The target was a CheY-like chemotaxis protein from Geobacteraceae.

Target sequence: MKQHHILLVEDHPDDEFLTLHAFRKHDITNVSVMREVKQAFDLLLGEGDGQGARFPDLIILDLRLPKIDGFEFLETIRSDQRTQQIPVVILSSSRQEKDLERCQQLGVEAFITKPLDPDKILIIKQILKQQLPHS

Starting minibinder sequence: PSYVDPYGNLRFGYEDENGNPLYVLIRRVDEPDERGRPRYTIAIADDKTDAQIKVTVSEDDLPRVIEALLRALGRGRAIEELRRVLEEWLRRQ

Modelled complex:
């Protein structure tokens, strides 16, 4: 049984540090970090290097990215057949109602507020378990 | 142990006598304070208390705030080691 791969799209090194520490403490270590949405697109779609990328089992996305709206990212991956089924969890310091409604329309698995406590890590682990169709 | 990561941030680790780790990240922020002085973030993950702390301060307050946070976490023994590496790292900023 292989370890699940998480793609973390997070711009702030401090939040990356805290998030990765929480993951490591709960044995989630197969994590790739992308600080910009363009880098995440290049990984997922392979357009930047001409090679197909290995798709993650889960995307954790911070909506507050400096160059590209996180909703634009979500819309793009939901419109591409290669990526449209990848589960997405939002990790954010904001709880604006309009963001929650828009995320629900785009089919995110969860909207989680920072910081990550053990209950929130459990939610992520439960979502990852759903990504093993053949056991 | 301490090191500077590929992005230039100071990373500091400490382990008390019972094996409880403390991890600190210190990063220079792009935007200075209102008087043009550098600002820094302090991020702390303390496995003894499960605390996670993030705060941004000006450079004048950085040593004082870090030391106050470590004392509040009961990590006073880490202060001397951190002070040494912090002073060296700040010279290169």
């Amino acid at each position: 049984m292989k370890q699940h791969h998480i793609l973390l799209v997070e711009d702030h090194p401090d939040d990356e540090f805290l998030t990765l520490h929480a993951f490591r403490k709960h044995d989630i270590t197969n994590v790739s970090v992308m600080r910009e949405v363009k880098q995440a697109f290049d990984l997922l779609l392979g357009e930047g290097d001409g090679q197909g990328a290995r798709f993650p089992d889960l995307i954790i996305l911070d909506l507050r990215l400096p160059k590209i709206d996180g909703f634009e990212f979500l819309e793009t991956i939901r419109s591409d057949q290669r990526t449209q089924q990848i589960p997405v969890v939002i990790l954010s310091s904001s709880r604006q109602e309009k963001d929650l409604e828009r995320c629900q329309q785009l089919g995110v698995e969860a909207f989680i507020t920072k910081p990550l406590d053990p209950d929130k890590i459990l939610i992520i682990k439960q979502i990852l378990k759903q990504q093993l169709p053949h056991s | 142990p301490s090191y500077v990561d590929p992005y230039g941030n100071l990373r500091f680790g400490y382990e008390d006598e019972n094996g409880n780790p403390l991890y600190v990240l210190i990063r220079r922020v792009d935007e200075p304070d209102e008087r043009g002085r550098p600002r820094y973030t302090i991020a702390i993950a303390d496995d003894k208390t499960d605390a996670q702390i993030k705060v941004t301060v000006s450079e004048d307050d950085l040593p004082r705030v870090i030391e106050a946070l470590l004392r509040a976490l009961g990590r006073g023994r880490a202060i001397e080691e951190l002070r040494r590496v912090l002073e060296e790292w700040l010279r290169r900023q």

The structures and all effects on binding came from computational prediction of the interface, and none was measured.

With p.Ala45Ser introduced in the first step, the predicted affinity of the binder for the target fell. Ala45, on the binder's fourth strand, had rested against target His21. The serine variant could not be placed reliably on the target, so no contacts were available to explain why this small change was unfavorable in this sequence. The starting design remained the incumbent.

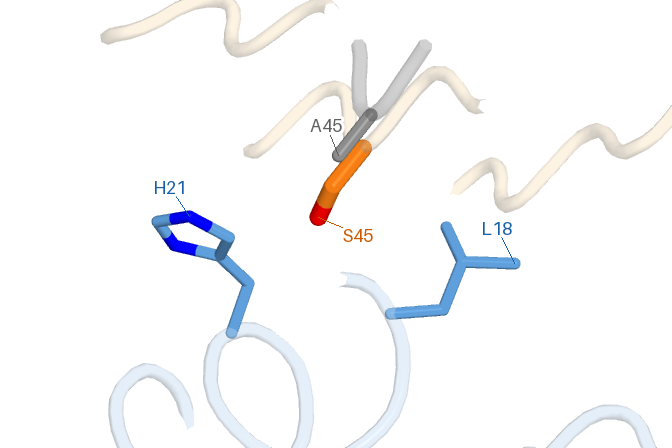
The p.Ala45Ser site with target Leu18 and His21, showing the old side chain in gray, the new one in orange and target residues in blue. Only one of the repeated predictions is pictured each time, with dashes for its possible hydrogen bonds; the text follows the consensus of the predictions, so the two can differ.

What p.Leu25Arg did to predicted binding was weaken it greatly. Leu25, on the binder's third strand, had made a nonpolar contact with target Phe17, and with arginine there the complex had no dependable arrangement. A long, charged side chain was probably a poor substitute for leucine against the aromatic ring. The edit was discarded.

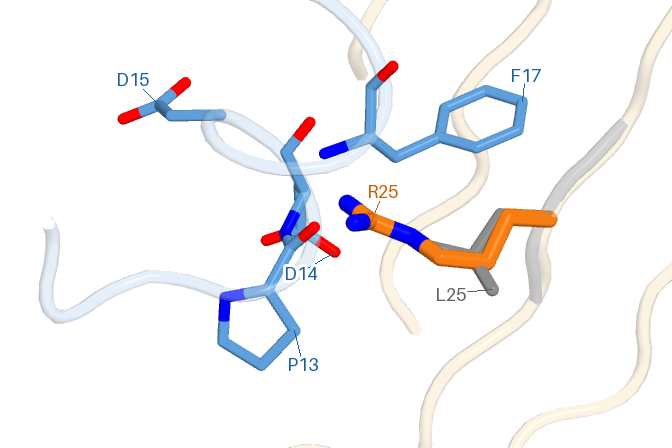
The p.Leu25Arg variant laid onto the earlier design's pose, with target Pro13, Asp14, Asp15 and Phe17.

Incorporating p.Tyr7Glu boosted predicted affinity. Tyr7, in a binder loop, had lain against target Arg35, itself a loop residue, and glutamate turned that contact into a salt bridge. A carboxylate evidently complemented the positive guanidinium group better than an aromatic ring did. This variant became the incumbent, and Glu7 was carried forward.

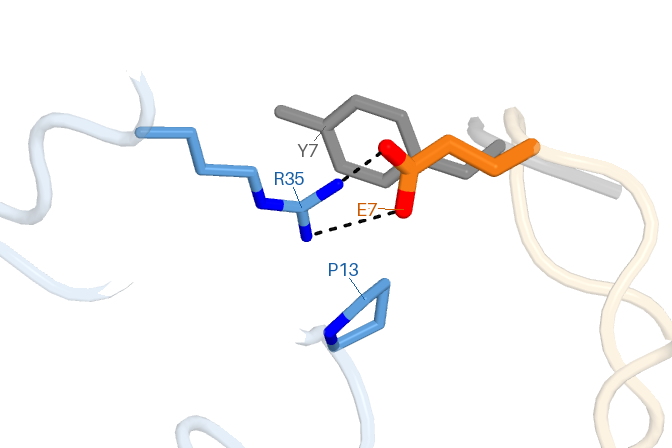
The p.Tyr7Glu site with target Pro13 and Arg35.

The edit p.Asp61Glu rendered the binder neither more nor less potent at binding the target, as modelled. Position 61 lay in the binder's first helix, and neither acid made a persistent contact with the target. Lengthening the side chain at the same charge presumably went unfelt at the interface. The incumbent was kept.

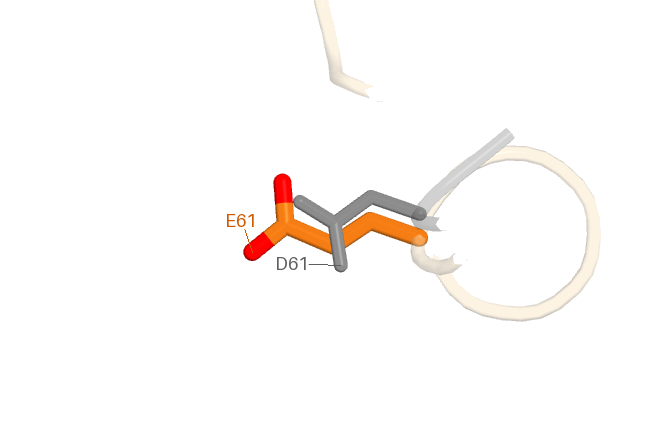
The p.Asp61Glu site, with no target residue near enough to be drawn.

Predicted binding of the target after p.Ile53Leu remained comparable. Ile53, on the binder's fifth strand, had only grazed target Leu18, and leucine did the same. Exchanging one hydrophobic isomer for another at so marginal a contact apparently offered little to gain or lose, and the edit was not adopted.

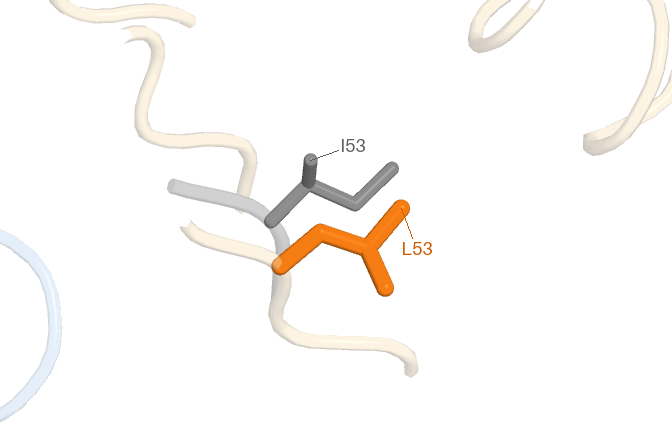
The p.Ile53Leu site, with no target residue close enough to be shown.

With p.Thr41Tyr applied, predicted binding to the target was sharply reduced. Thr41, on the binder's fourth strand, had sat against target Asp14, whereas the tyrosine variant found no reliable placement. Both side chains carry a hydroxyl, so the likelier difficulty was the bulk of the ring where the strand met the target helix. The incumbent stood.

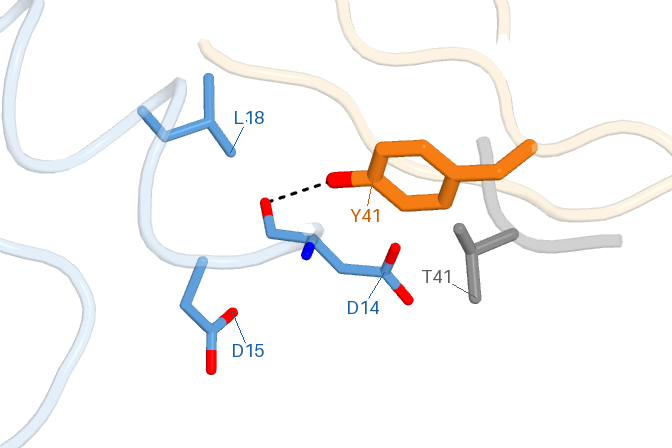
The p.Thr41Tyr site with target Asp14, Asp15 and Leu18.

With p.Arg27Gln introduced, the computed affinity fell. Arg27, on the binder's third strand, had leaned on target Pro13 and formed a salt bridge with Asp14, and glutamine kept only the proline contact. Elsewhere, binder Leu25 reached Pro13, binder Asp47 left target Lys25, and binder Arg11 came close to the like-charged target Arg35. This wider rearrangement may have contributed to the decline, which could not be assigned to the missing salt bridge alone. The edit was dropped.

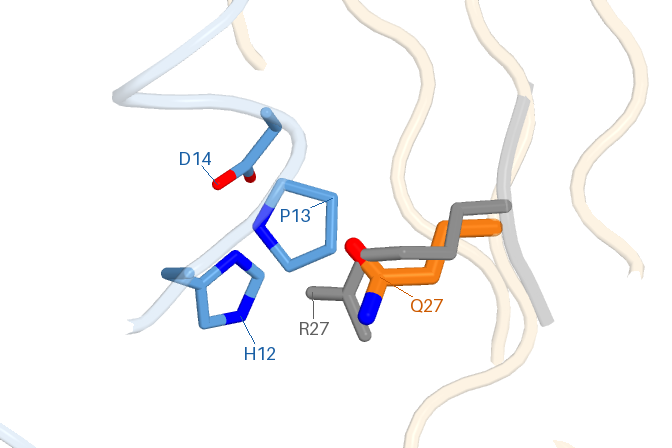
The p.Arg27Gln site with target His12, Pro13 and Asp14.

What p.Arg27His did to predicted binding was leave it essentially as it was. Like glutamine, histidine stayed against target Pro13 and gave up the salt bridge to Asp14, but the surrounding contacts were not rearranged. The salt bridge therefore seemed dispensable when the rest of the interface held, perhaps helped by the flat imidazole ring resting on the proline. The incumbent retained Arg27.

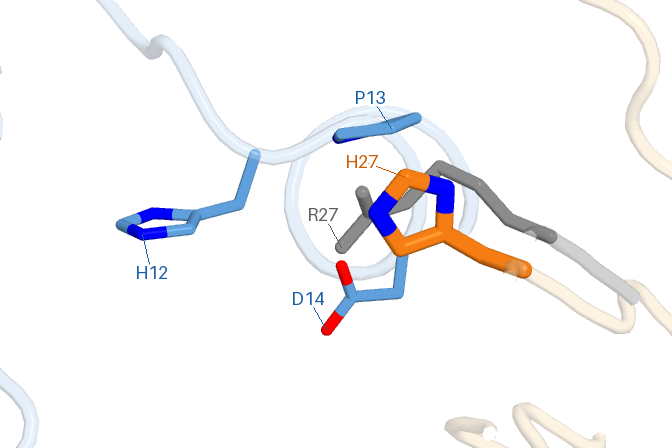
The p.Arg27His site with target His12, Pro13 and Asp14.

Incorporating p.Ala43Glu greatly reduced predicted affinity. In the incumbent, the methyl group of Ala43, on the binder's fourth strand, was tucked among target Asp14, Phe17 and Leu18. The glutamate variant gave no trustworthy complex. Its side chain was probably too large for that space, and would have brought a negative charge next to both an aspartate and a nonpolar patch. The edit was rejected.

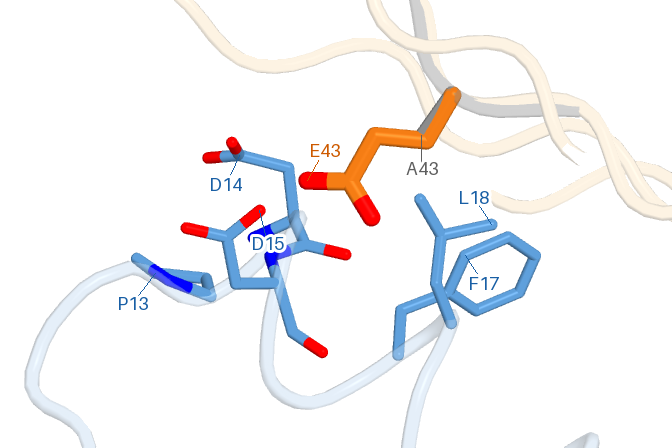
The p.Ala43Glu variant superimposed on the earlier design's pose, with target Pro13, Asp14, Asp15, Phe17 and Leu18.

The edit p.Ala43Gly rendered the binder less potent at binding the target in the prediction. Without the methyl group, the position lost target Asp14 and Leu18 and only brushed Phe17. Glycine presumably left a small void, and may also have made the strand more flexible. Together with the preceding step, this suggested a site closely matched to alanine, which was retained.

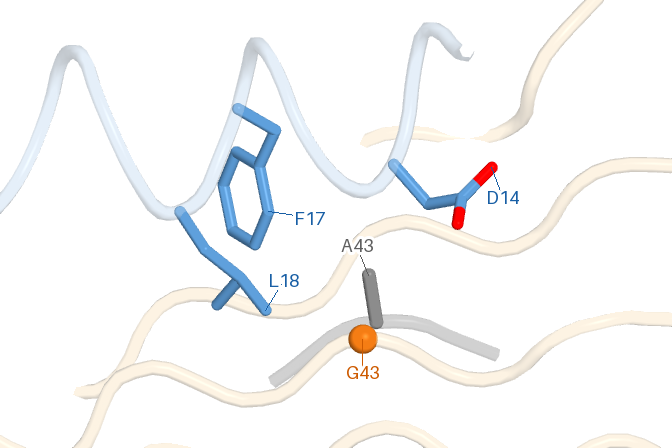
The p.Ala43Gly site with target Asp14, Phe17 and Leu18.

Predicted binding of the target after p.Thr41Ser improved. Where threonine had simply pressed against target Asp14, serine donated a hydrogen bond to it. Binder Leu25 lost its contact with Asp14 and binder Lys54 lost a salt bridge to the same residue, yet the balance was favorable. Removing the methyl group may have freed the hydroxyl to face the carboxylate, in keeping with the crowding inferred for tyrosine. The variant carrying Glu7 and Ser41 became the incumbent.

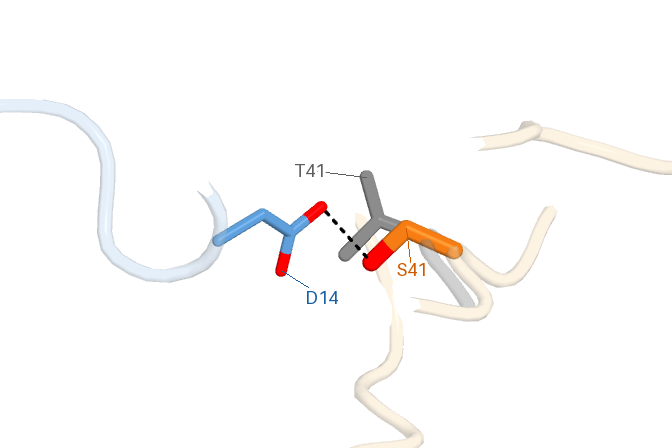
The p.Thr41Ser site with target Asp14.

With p.Tyr23Ile applied, binding to the target was predicted to be maintained. Tyr23, on the binder's third strand, had covered target Phe17 and His21, and isoleucine reached the same residues. Hydrophobic bulk thus appeared sufficient here, with no evident need for the ring or its hydroxyl. As the edit brought no gain, Tyr23 stayed.

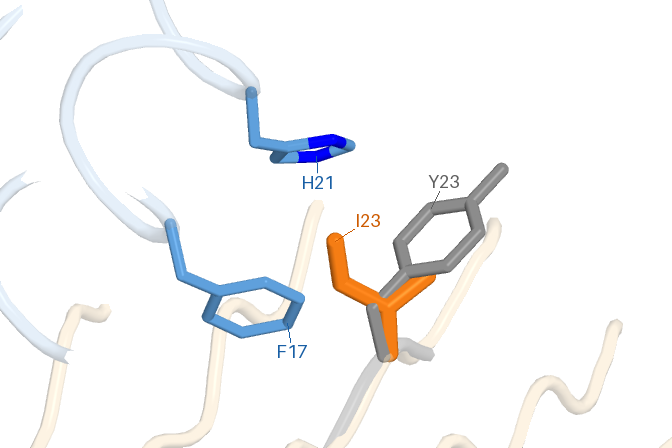
The p.Tyr23Ile site with target Phe17 and His21.

With p.Leu25Thr introduced, the predicted affinity fell steeply. Leucine had lain against target Phe17, and the threonine variant, like the arginine one, could not be docked with confidence. Since both a longer, charged residue and a shorter, polar one fared badly, the position probably depended on leucine's combination of reach and hydrophobicity. The incumbent was unchanged.

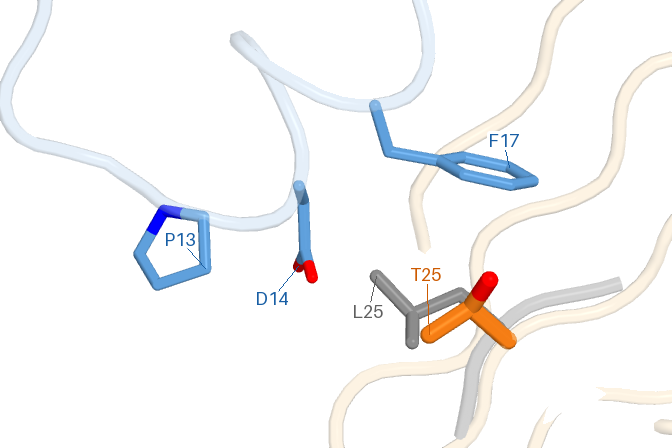
The p.Leu25Thr variant overlaid on the earlier design's pose, with target Pro13, Asp14 and Phe17.

What p.Pro21Glu did to predicted binding was leave it about the same. Neither proline nor glutamate at this position on the binder's third strand engaged the target in any lasting way. The added charge and backbone freedom seemed to matter little without a partner across the interface. The edit was not carried forward.

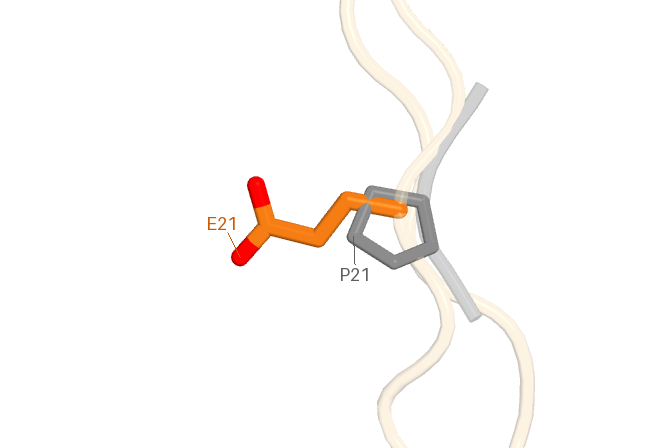
The p.Pro21Glu site, with no target residue within drawing range.

Incorporating p.Arg27Leu reduced predicted affinity. Arginine had touched target Pro13 and Asp14, forming a salt bridge with the latter, while leucine held no consistent contact. Binder Tyr23 came off target Phe17 and His21, and binder Leu25 came off Phe17. Instead, binder Ile26 met Phe17 and binder Arg28 met Pro13, which suggested that the strand had shifted on the target. As with glutamine, binder Arg11 approached target Arg35, so both unfavorable edits at position 27 coincided with a disturbed interface and possible charge repulsion. Arg27 was kept.

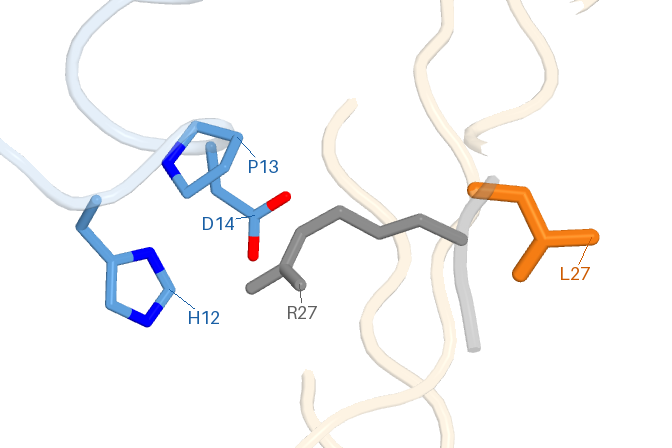
The p.Arg27Leu site with target His12, Pro13 and Asp14.

The edit p.Ala45Ser, now made on the incumbent carrying Glu7 and Ser41, rendered the binder more potent at binding the target, as computed. Serine rested on target His21 just as alanine had. The new contacts arose nearby, where binder Tyr23 reached target Arg24 and binder Asp47 formed a salt bridge with that arginine, so the benefit was probably indirect. The same edit had been unfavorable in the first step. The intervening edits may have steadied the complex enough to accommodate it, although their separate roles were not resolved. This variant became the incumbent.

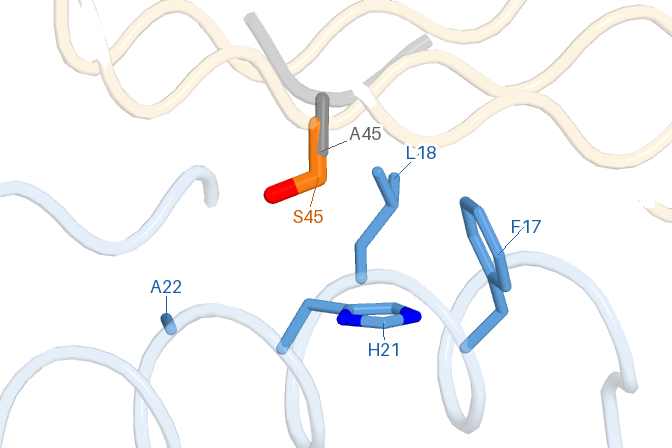
The p.Ala45Ser site with target Phe17, Leu18, His21 and Ala22.

Predicted binding of the target after p.Lys54Ile deteriorated. Lys54, on the binder's fifth strand, had lain along target Asp14 and formed a salt bridge with Asp15. Isoleucine still touched Asp14 and reached Leu18, but the salt bridge was gone and binder Ala43 lost its own contact with Leu18. The added nonpolar contact apparently did not compensate for removing a positive charge beside the acidic residues. The edit was discarded.

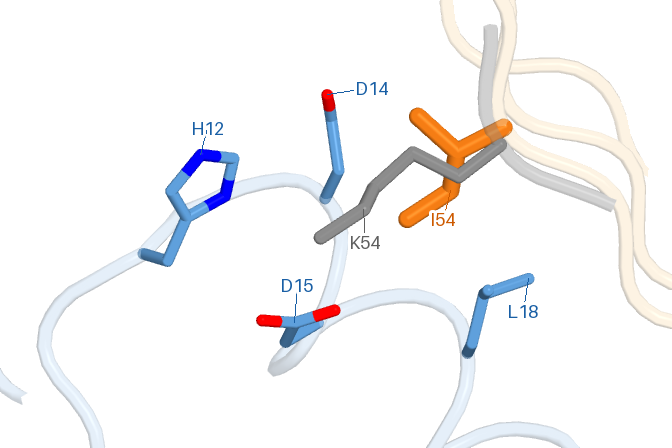
The p.Lys54Ile site with target His12, Asp14, Asp15 and Leu18.

The best design overall was p.Tyr7Glu+p.Thr41Ser+p.Ala45Ser. It was predicted to bind far better than the starting design, and its interface was modelled with confidence.

Final minibinder sequence: PSYVDPEGNLRFGYEDENGNPLYVLIRRVDEPDERGRPRYSIAISDDKTDAQIKVTVSEDDLPRVIEALLRALGRGRAIEELRRVLEEWLRRQ

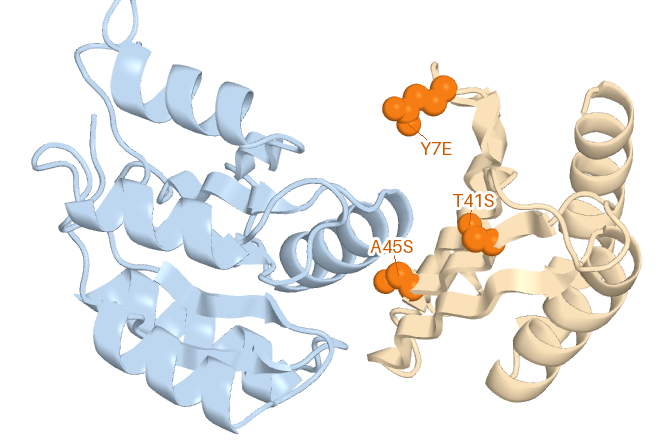
The whole final complex, with the target in pale blue, the binder in pale orange and the side chains that differ from the start as orange spheres.

The predictions favored a binder that laid its strands across the helical target surface running from Pro13 to Lys25, with closely fitted side chains at the center. On the binder, these were leucine at 25 against target Phe17, alanine at 43 among Asp14, Phe17 and Leu18, and a sizeable hydrophobic residue at 23 over Phe17 and His21. Serine was preferred at 41, where it hydrogen-bonded to target Asp14, and at 45, against His21, though only once Glu7 and Ser41 were present.

Around that center, the predictions favored complementary charges: binder Glu7 with target Arg35, binder Lys54 with target Asp15, and binder Arg27 with target Asp14, although histidine served about as well at 27. The best design also paired binder Asp47 with target Arg24 and binder Asp50 with target Lys25, while binder Gln52 hydrogen-bonded to the backbone of target Leu18; these positions were not varied.

The predictions disfavored bulk at binder position 41, a large acid or glycine at 43, charged or short polar residues at 25, glutamine or leucine at 27, and a hydrophobic replacement for Lys54. The edits tried at positions 21, 53 and 61, which had little or no contact with the target, brought no predicted gain.